An exposed protein strand poses a mixed chemical problem: its backbone offers hydrogen bonds that demand precise geometry, while its side chains offer nonpolar surface to bury. The site considered here, on inosine 5-monophosphate dehydrogenase from Roseobacteraceae, combined such a strand with charged loops and a nearby helix. The binder was a nanobody. Every structure and every conclusion about binding below was computed, not measured.

Target sequence: MTTELRVRKIMTPDFVRLTRDVPIRRAVAQLVDQAASAAPVIDADDTLCGILTQKDCFGPVLEASYYQEWRGVVADFMTEGVVWVEAGQDVVGVAQTMMTSPHREFPVLENGKLVGLLSRAAVLAALSRAG

Starting nanobody: QVQLQESGGGLVQAGGSLRLSCAVSGSSVSSYQNGWYRQAPGKQREFVASINVGGNTLYRDSVKGRFTISRDNAKNTVYLQMNSLKPEDTAVYYCNAVNPYAPPKSEDYAYWGQGTQVTVSS

Structure prediction before any mutation:
């Protein structure tokens, strides 16, 4: 029964997307306005290249508050080497990864394209209802 | 300590092929998500390809169908087979190893090689 539950069924297809060159001020505003904990970062052809979290944003926010000037772009603060999951992947397997991973959210790919964002909360909720 | 060393770069004519190697020492390559990135002069480093712990692959659209990432656990080496090379593929190519269980941006999260130059002449 749970082996039929796939990431695409519980991922969110509506998420903040950023590109490398977006000014960090604008990226912070987007995360805050959407109440998003993280945003995948893509290049011009939708290729996943990073992830920016609210935690990543505290440095530039504090510097801007102190110096009264925003500096930098998403690429300066994002995490490269993004850990992702496949839309067709089994949710039980992802949950096992989450038991030992510090990541709260994973970009979701399908055929090499960014199609969603999967949260730890969504995985836990889905498995608790199946169970 | 984990170290990565790229090799296999060089000068090649458009339409040609190269195979890059990334020898990993100090840990098993199978424990990591491995990737290839490239940086052309005056540009930011960009993603090329990766292979995760589970063996799923991801490619930049402009190289999909031309480049193939693979991993040989017995040789502790990651490869990038590059076919149908174009002048726009000219760059320094870097490999990396990402520990999916380490906190992002910690010193144990990602290890990078020194890079190998690929030059594609028209």
């Amino acid at each position: 029964m749970t082996t039929e539950l796939r990431v695409r069924k519980i991922m969110t297809p509506d998420f903040v997307r950023l590109t490398r060159d977006v000014p960090i001020r604008r990226a912070v505003a987007q995360l805050v306005d959407q109440a998003a904990s993280a945003a995948p970062v893509i290049d011009a052809d939708d290729t996943l290249c990073g992830i920016l979290t609210q935690k990543d944003c505290f440095g530039p926010v504090l510097e801007a508050s102190y110096y009264q000037e925003w500096r930098g772009v998403v690429a300066d603060f994002m995490t490269e080497g993004v850990v992702w999951v496949e839309a067709g992947q089994d949710v039980v397997g992802v949950a096992q990864t989450m038991m030992t991973s510090p990541h709260r959210e994973f970009p979701v790919l399908e055929n090499g394209k960014l199609v969603g964002l999967l949260s730890r909360a969504a995985v836990l909720a889905a498995l608790s209802r199946a169970g | 300590q984990v170290q990565l060393q790229e090799s296999g770069g060089g000068l090649v004519q458009a339409g040609g092929s190269l195979r890059l190697s990334c020898a990993v020492s100090g840990s098993s390559v199978s424990s990591y998500q491995n990737g290839w990135y490239r940086q052309a002069p005056g540009k930011q480093r960009e993603f090329v390809a990766s292979i995760n712990v589970g063996g799923n692959t991801l490619y930049r659209d402009s190289v999909k169908g031309r480049f193939t990432i693979s991993r040989d656990n017995a040789k502790n080496t990651v490869y990038l087979q590059m076919n149908s090379l174009k002048p726009e593929d000219t760059a320094v190519y870097y490999c990396n190893a990402v520990n999916p269980y380490a906190p992002p941006k910690s010193e144990d999260y990602a290890y990078w090689g020194q890079g190998t130059q690929v030059t594609v002449s028209s």

Residues are numbered sequentially along each chain, without an antibody numbering scheme. In the starting model, the nanobody's CDR1 and CDR2 gathered around target W84, CDR3 spanned target T79 to V83 and T100 to H103, and the framework supplied peripheral salt bridges. Each variant was made from, and compared with, the best design so far, called the incumbent. All mutations were in the nanobody.

## Variant 1: P100A and Y101W

P100A and Y101W, both in CDR3, were together predicted to weaken binding. Alanine kept proline's contact with target V83 but lost the backbone hydrogen bond to target H103. Tryptophan covered target T100 and S101, as tyrosine had, and also reached T97. Losing proline's rigidity may have outweighed the added surface, but the mutations were not separated. The starting design remained the incumbent.

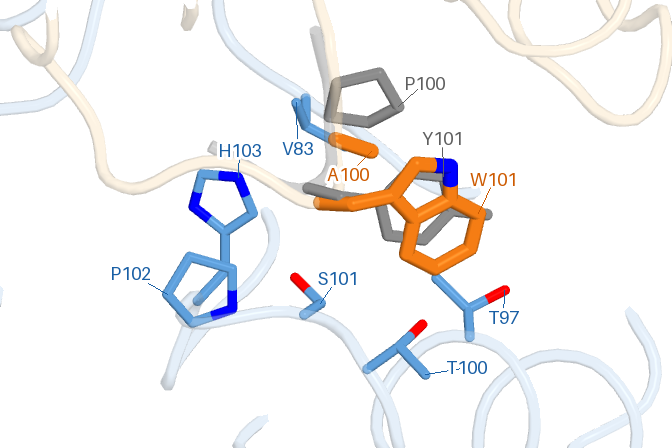
P100A and Y101W near target V83, T97, T100 and H103, with old side chains gray, new ones orange and target residues blue. Dashes in these pictures mark polar contacts in a single prediction; the text follows the consensus of the predictions, so the two can differ.

## Variant 2: Y101S

Y101S alone left the ranking essentially unchanged, and was not adopted. Tyrosine had rested against target T100 and S101, whereas serine hydrogen-bonded to both the side chain and backbone of T100. A small hydroxyl group could apparently substitute for aromatic packing at this polar helix end.

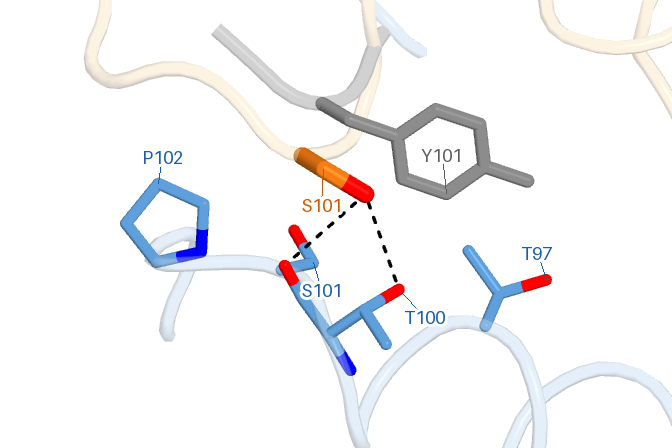
Y101S beside target T97, T100, S101 and P102.

## Variant 3: Q33D and L58K

Combining Q33D in CDR1 with L58K in CDR2 ranked far lower, and the variant was dropped. Glutamine had donated a hydrogen bond to the target V82 backbone, and both original residues had touched target W84. No reliable binding arrangement emerged for the variant, so its contacts could not be read. Aspartate cannot normally donate that bond, and lysine would bring charge to a nonpolar patch; either could have contributed.

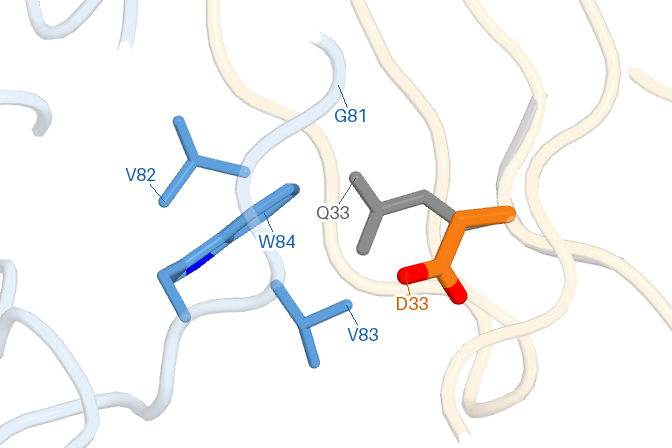
Q33D near target G81 to W84, with the variant laid onto the earlier design's pose.

## Variant 4: L58A and Y101S

L58A with Y101S was predicted to strengthen binding, and this pair formed the new incumbent. Alanine retained contact with target W84 but gave up leucine's contacts with target L109 and G112. Serine again bonded to target T100, while nanobody Q33 and S50 gained hydrogen bonds to W84. Since Y101S alone had been neutral, L58A probably made the difference, perhaps by giving CDR2 room to settle around the tryptophan.

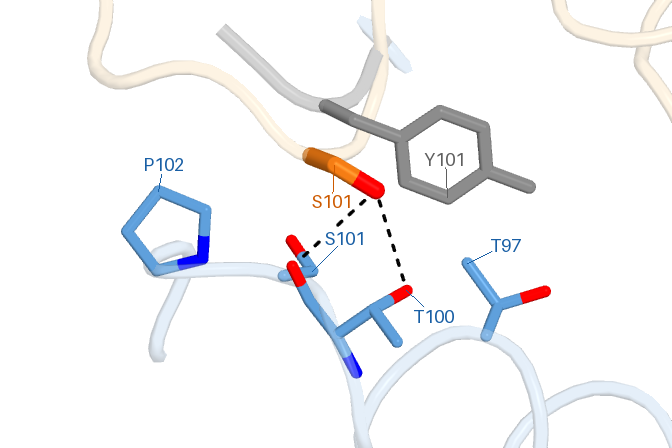
Y101S with target T97, T100, S101 and P102.

## Variant 5: Y109R

The CDR3 mutation Y109R ranked lower and was discarded. Arginine preserved the hydrogen bond to the target G81 backbone and added one to target H103, but lost tyrosine's packing against target T79 and V83. A flexible, charged chain was probably a poor substitute for a flat ring over these side chains.

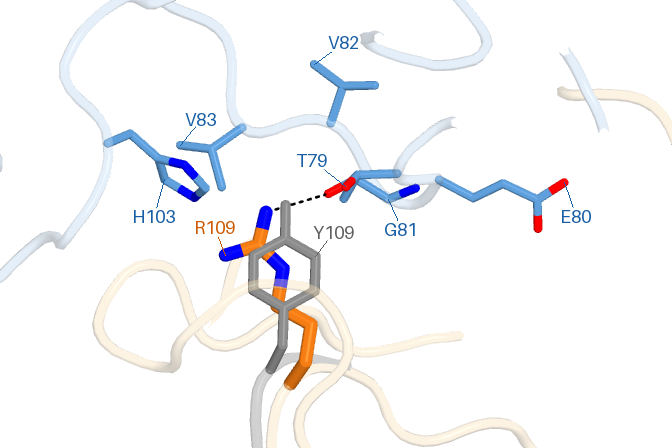
Y109R alongside target T79 to V83 and H103.

## Variant 6: P100F and Y109T

Together, P100F and Y109T were predicted to destabilize the complex severely, so the incumbent stayed. Phenylalanine extended proline's packing from target V83 to T97 and S101. Threonine, however, made no lasting contact, forfeiting tyrosine's packing and its bond to target G81. Nanobody S101 also lost its side-chain bond to target T100. The vacated tyrosine site was a plausible cause, though the blame could not be divided.

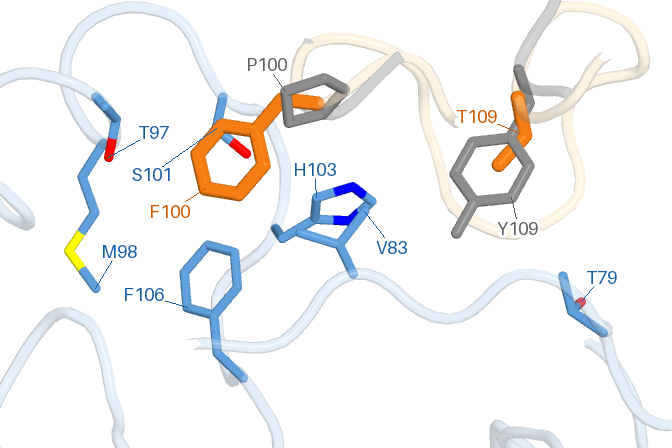
P100F and Y109T among target T79, V83, T97, S101 and H103.

## Variant 7: P100F and S101W

Pairing P100F with S101W ranked lower, and neither was kept. Phenylalanine added contact with target T97, while tryptophan lay against target T100 without serine's hydrogen bonds. Two adjacent bulky rings may have suited this short turn poorly.

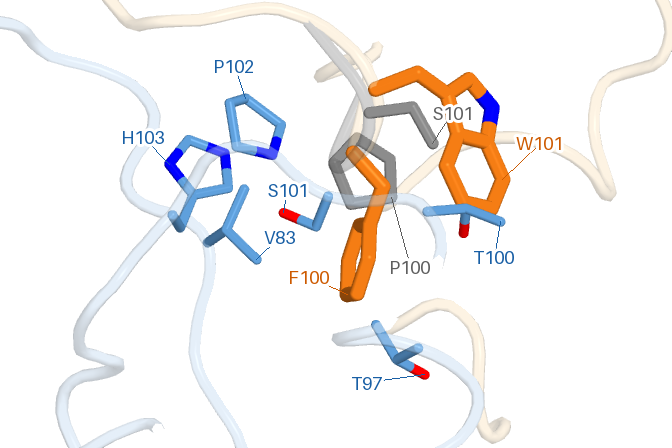
P100F and S101W near target V83, T97, T100 and H103.

## Variant 8: P104Y

P104Y, in CDR3, was predicted to stabilize the complex and joined the incumbent. Proline had touched target T79 and H103; tyrosine kept these contacts and extended to target I51 and T53. Nanobody A102 gained a backbone hydrogen bond to target H103, and nanobody K105 bonded to T79. The ring seemed to cover strand surface that proline was too short to reach.

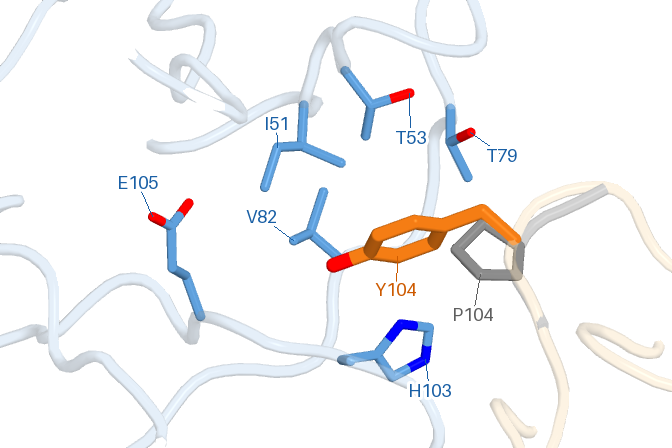
P104Y with target I51, T53, T79 and H103.

## Variant 9: N56E and Y109T

Predicted binding weakened with N56E in CDR2 plus Y109T, leaving the incumbent in place. Glutamate kept asparagine's contacts with target W84 and E86 but put a negative charge beside that acidic residue. Threonine again failed to engage the target, losing tyrosine's packing on T79 and V83 and its backbone hydrogen bonds. Charge repulsion and lost contact were both reasonable explanations.

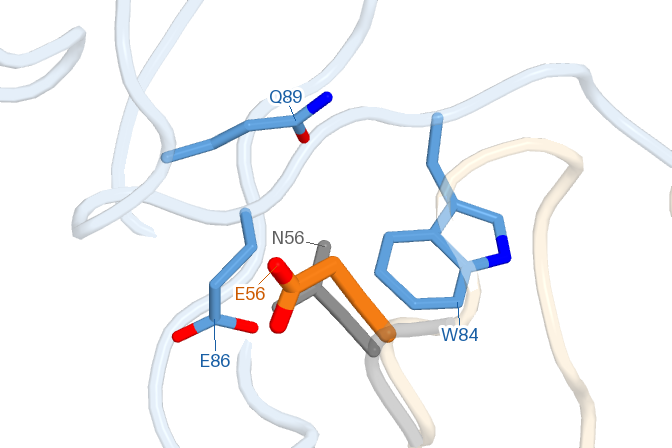
N56E near target W84, E86 and Q89.

## Variant 10: V98I and A110L

The CDR3 pair V98I and A110L ranked higher, and both were carried forward. Valine had touched only target G81, whereas isoleucine also reached V82 and V83. Leucine lay against target E80, where alanine had made no stable contact. Modestly larger aliphatic groups presumably buried more of this stretch, although their individual contributions were unknown.

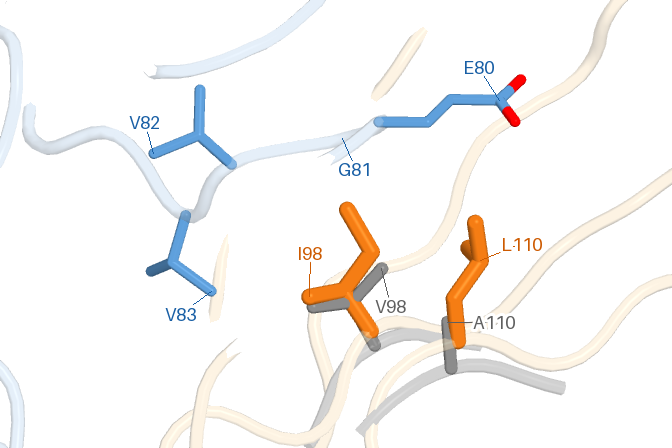
V98I and A110L along target E80 to V83.

## Variant 11: N56G

N56G made no appreciable difference to predicted binding and was not retained. Asparagine had packed against target W84 and E86, which glycine only grazed. Those side-chain contacts therefore appeared dispensable.

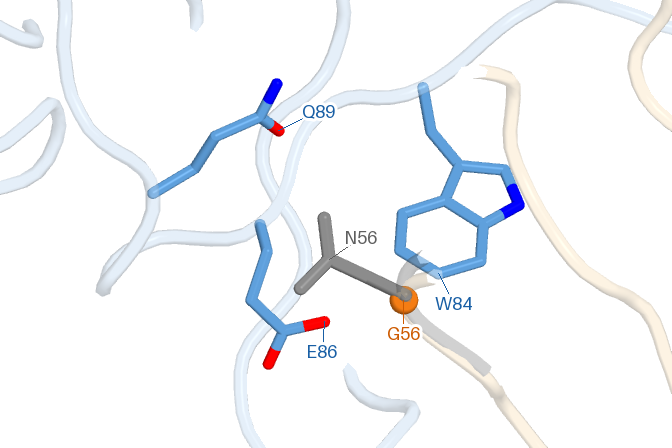
N56G beside target W84, E86 and Q89.

## Variant 12: N52V

With N52V in CDR2, the design ranked far lower and was set aside. In the incumbent, asparagine both packed on target W84 and hydrogen-bonded to its backbone. Valine preserved only the packing, and nanobody Q33 and I98 also lost contacts along the strand. The amide probably satisfied a backbone group and held neighboring residues in register, which a hydrocarbon could not do.

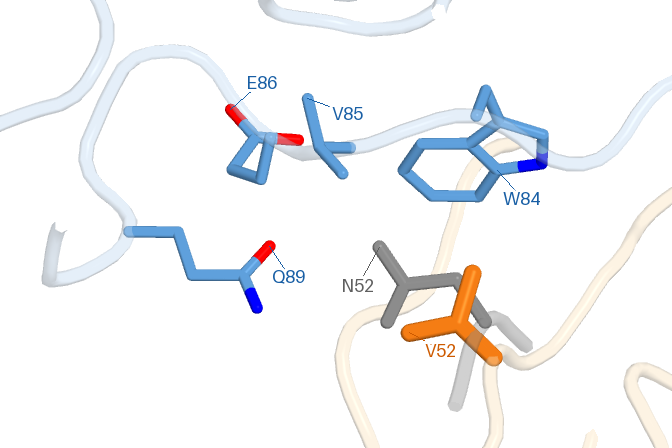
N52V with target W84, V85, E86 and Q89.

## Variant 13: Q33E and S101V

Q33E with S101V was predicted to destabilize the complex, and the incumbent stood. Glutamate still bonded to target W84 but lost glutamine's bond to the V82 backbone, consistent with exchanging a donor for an acceptor. Valine touched target T100 without serine's hydrogen bonds, and nanobody I98 lost contact with target V82 and V83. Either mutation could have been responsible.

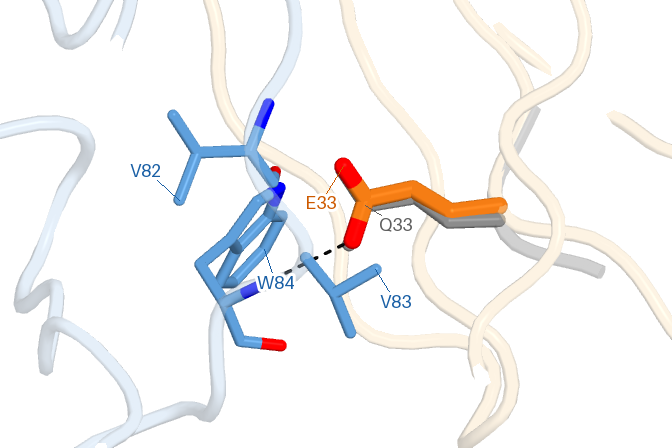
Q33E next to target V82, V83 and W84.

## Variant 14: N52V and P103Y

N52V combined with P103Y in CDR3 was predicted to weaken binding greatly, so the pair was rejected. Tyrosine packed on target P102, which proline had only brushed, but valine again lacked the bond to the target W84 backbone. N52V alone had produced a large drop, so the result showed only that P103Y did not rescue it.

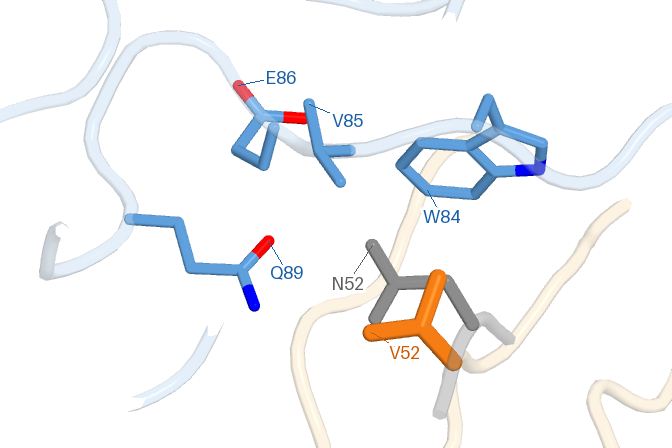
N52V near target W84 to E86 and Q89.

## Variant 15: N52L and P100L

N52L with P100L ranked far lower, and the incumbent was retained. Leucine at 52 touched target W84 but, like valine, lost the backbone hydrogen bond. Leucine at 100 kept contact with target V83 while losing T97. The resemblance to N52V suggested that the missing amide mattered, though P100L may have added to the cost.

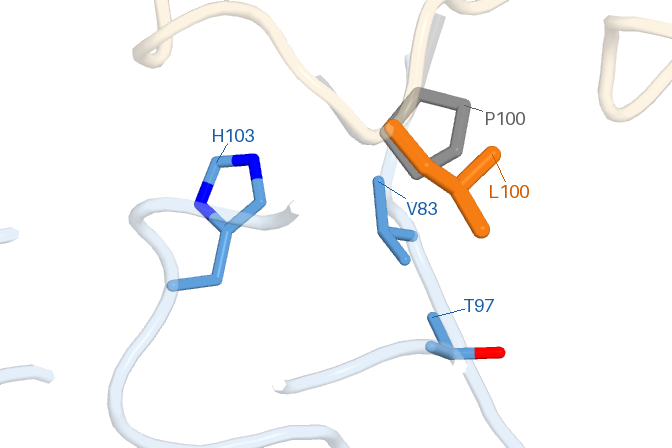
P100L with target V83, T97 and H103.

## The resulting design

The best design overall was variant 10, carrying L58A, V98I, Y101S, P104Y and A110L. It ranked far higher than the start, and its interface was predicted with confidence.

Final nanobody: QVQLQESGGGLVQAGGSLRLSCAVSGSSVSSYQNGWYRQAPGKQREFVASINVGGNTAYRDSVKGRFTISRDNAKNTVYLQMNSLKPEDTAVYYCNAINPSAPYKSEDYLYWGQGTQVTVSS

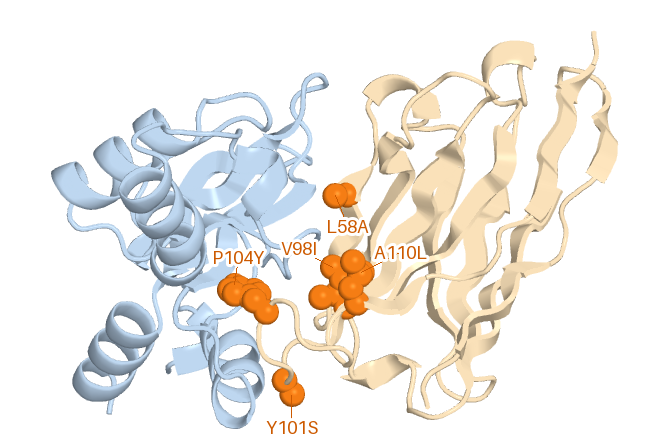
The whole final complex, with the target pale blue, the nanobody pale orange and side chains differing from the start as orange spheres.

The predictions favored a binder that paired with the backbone of target G81 to W84 while covering the surrounding side chains. Nanobody N52 was the clearest polar requirement, with Q33 apparently playing a similar role; both offered neutral amides to the strand. Tyrosines were favored at nanobody 109, over target T79 and G81, and at 104, reaching target I51 and T53. The aliphatic pair I98 and L110 covered target E80 to V83. Small alanine suited position 58, serine sufficed at 101, and 56 tolerated losing its side chain. Salt bridges from nanobody R45, R60, D61 and K105 bordered the modelled interface but were never tested by mutation.

The predictions argued most directly against a hydrophobic residue at 52 and against replacing Y109. Acidic residues at 33 or 56, lysine at 58, tryptophan or valine at 101 and replacements of P100 also appeared only in lower-ranked variants, but always beside another mutation, so those cautions were less certain.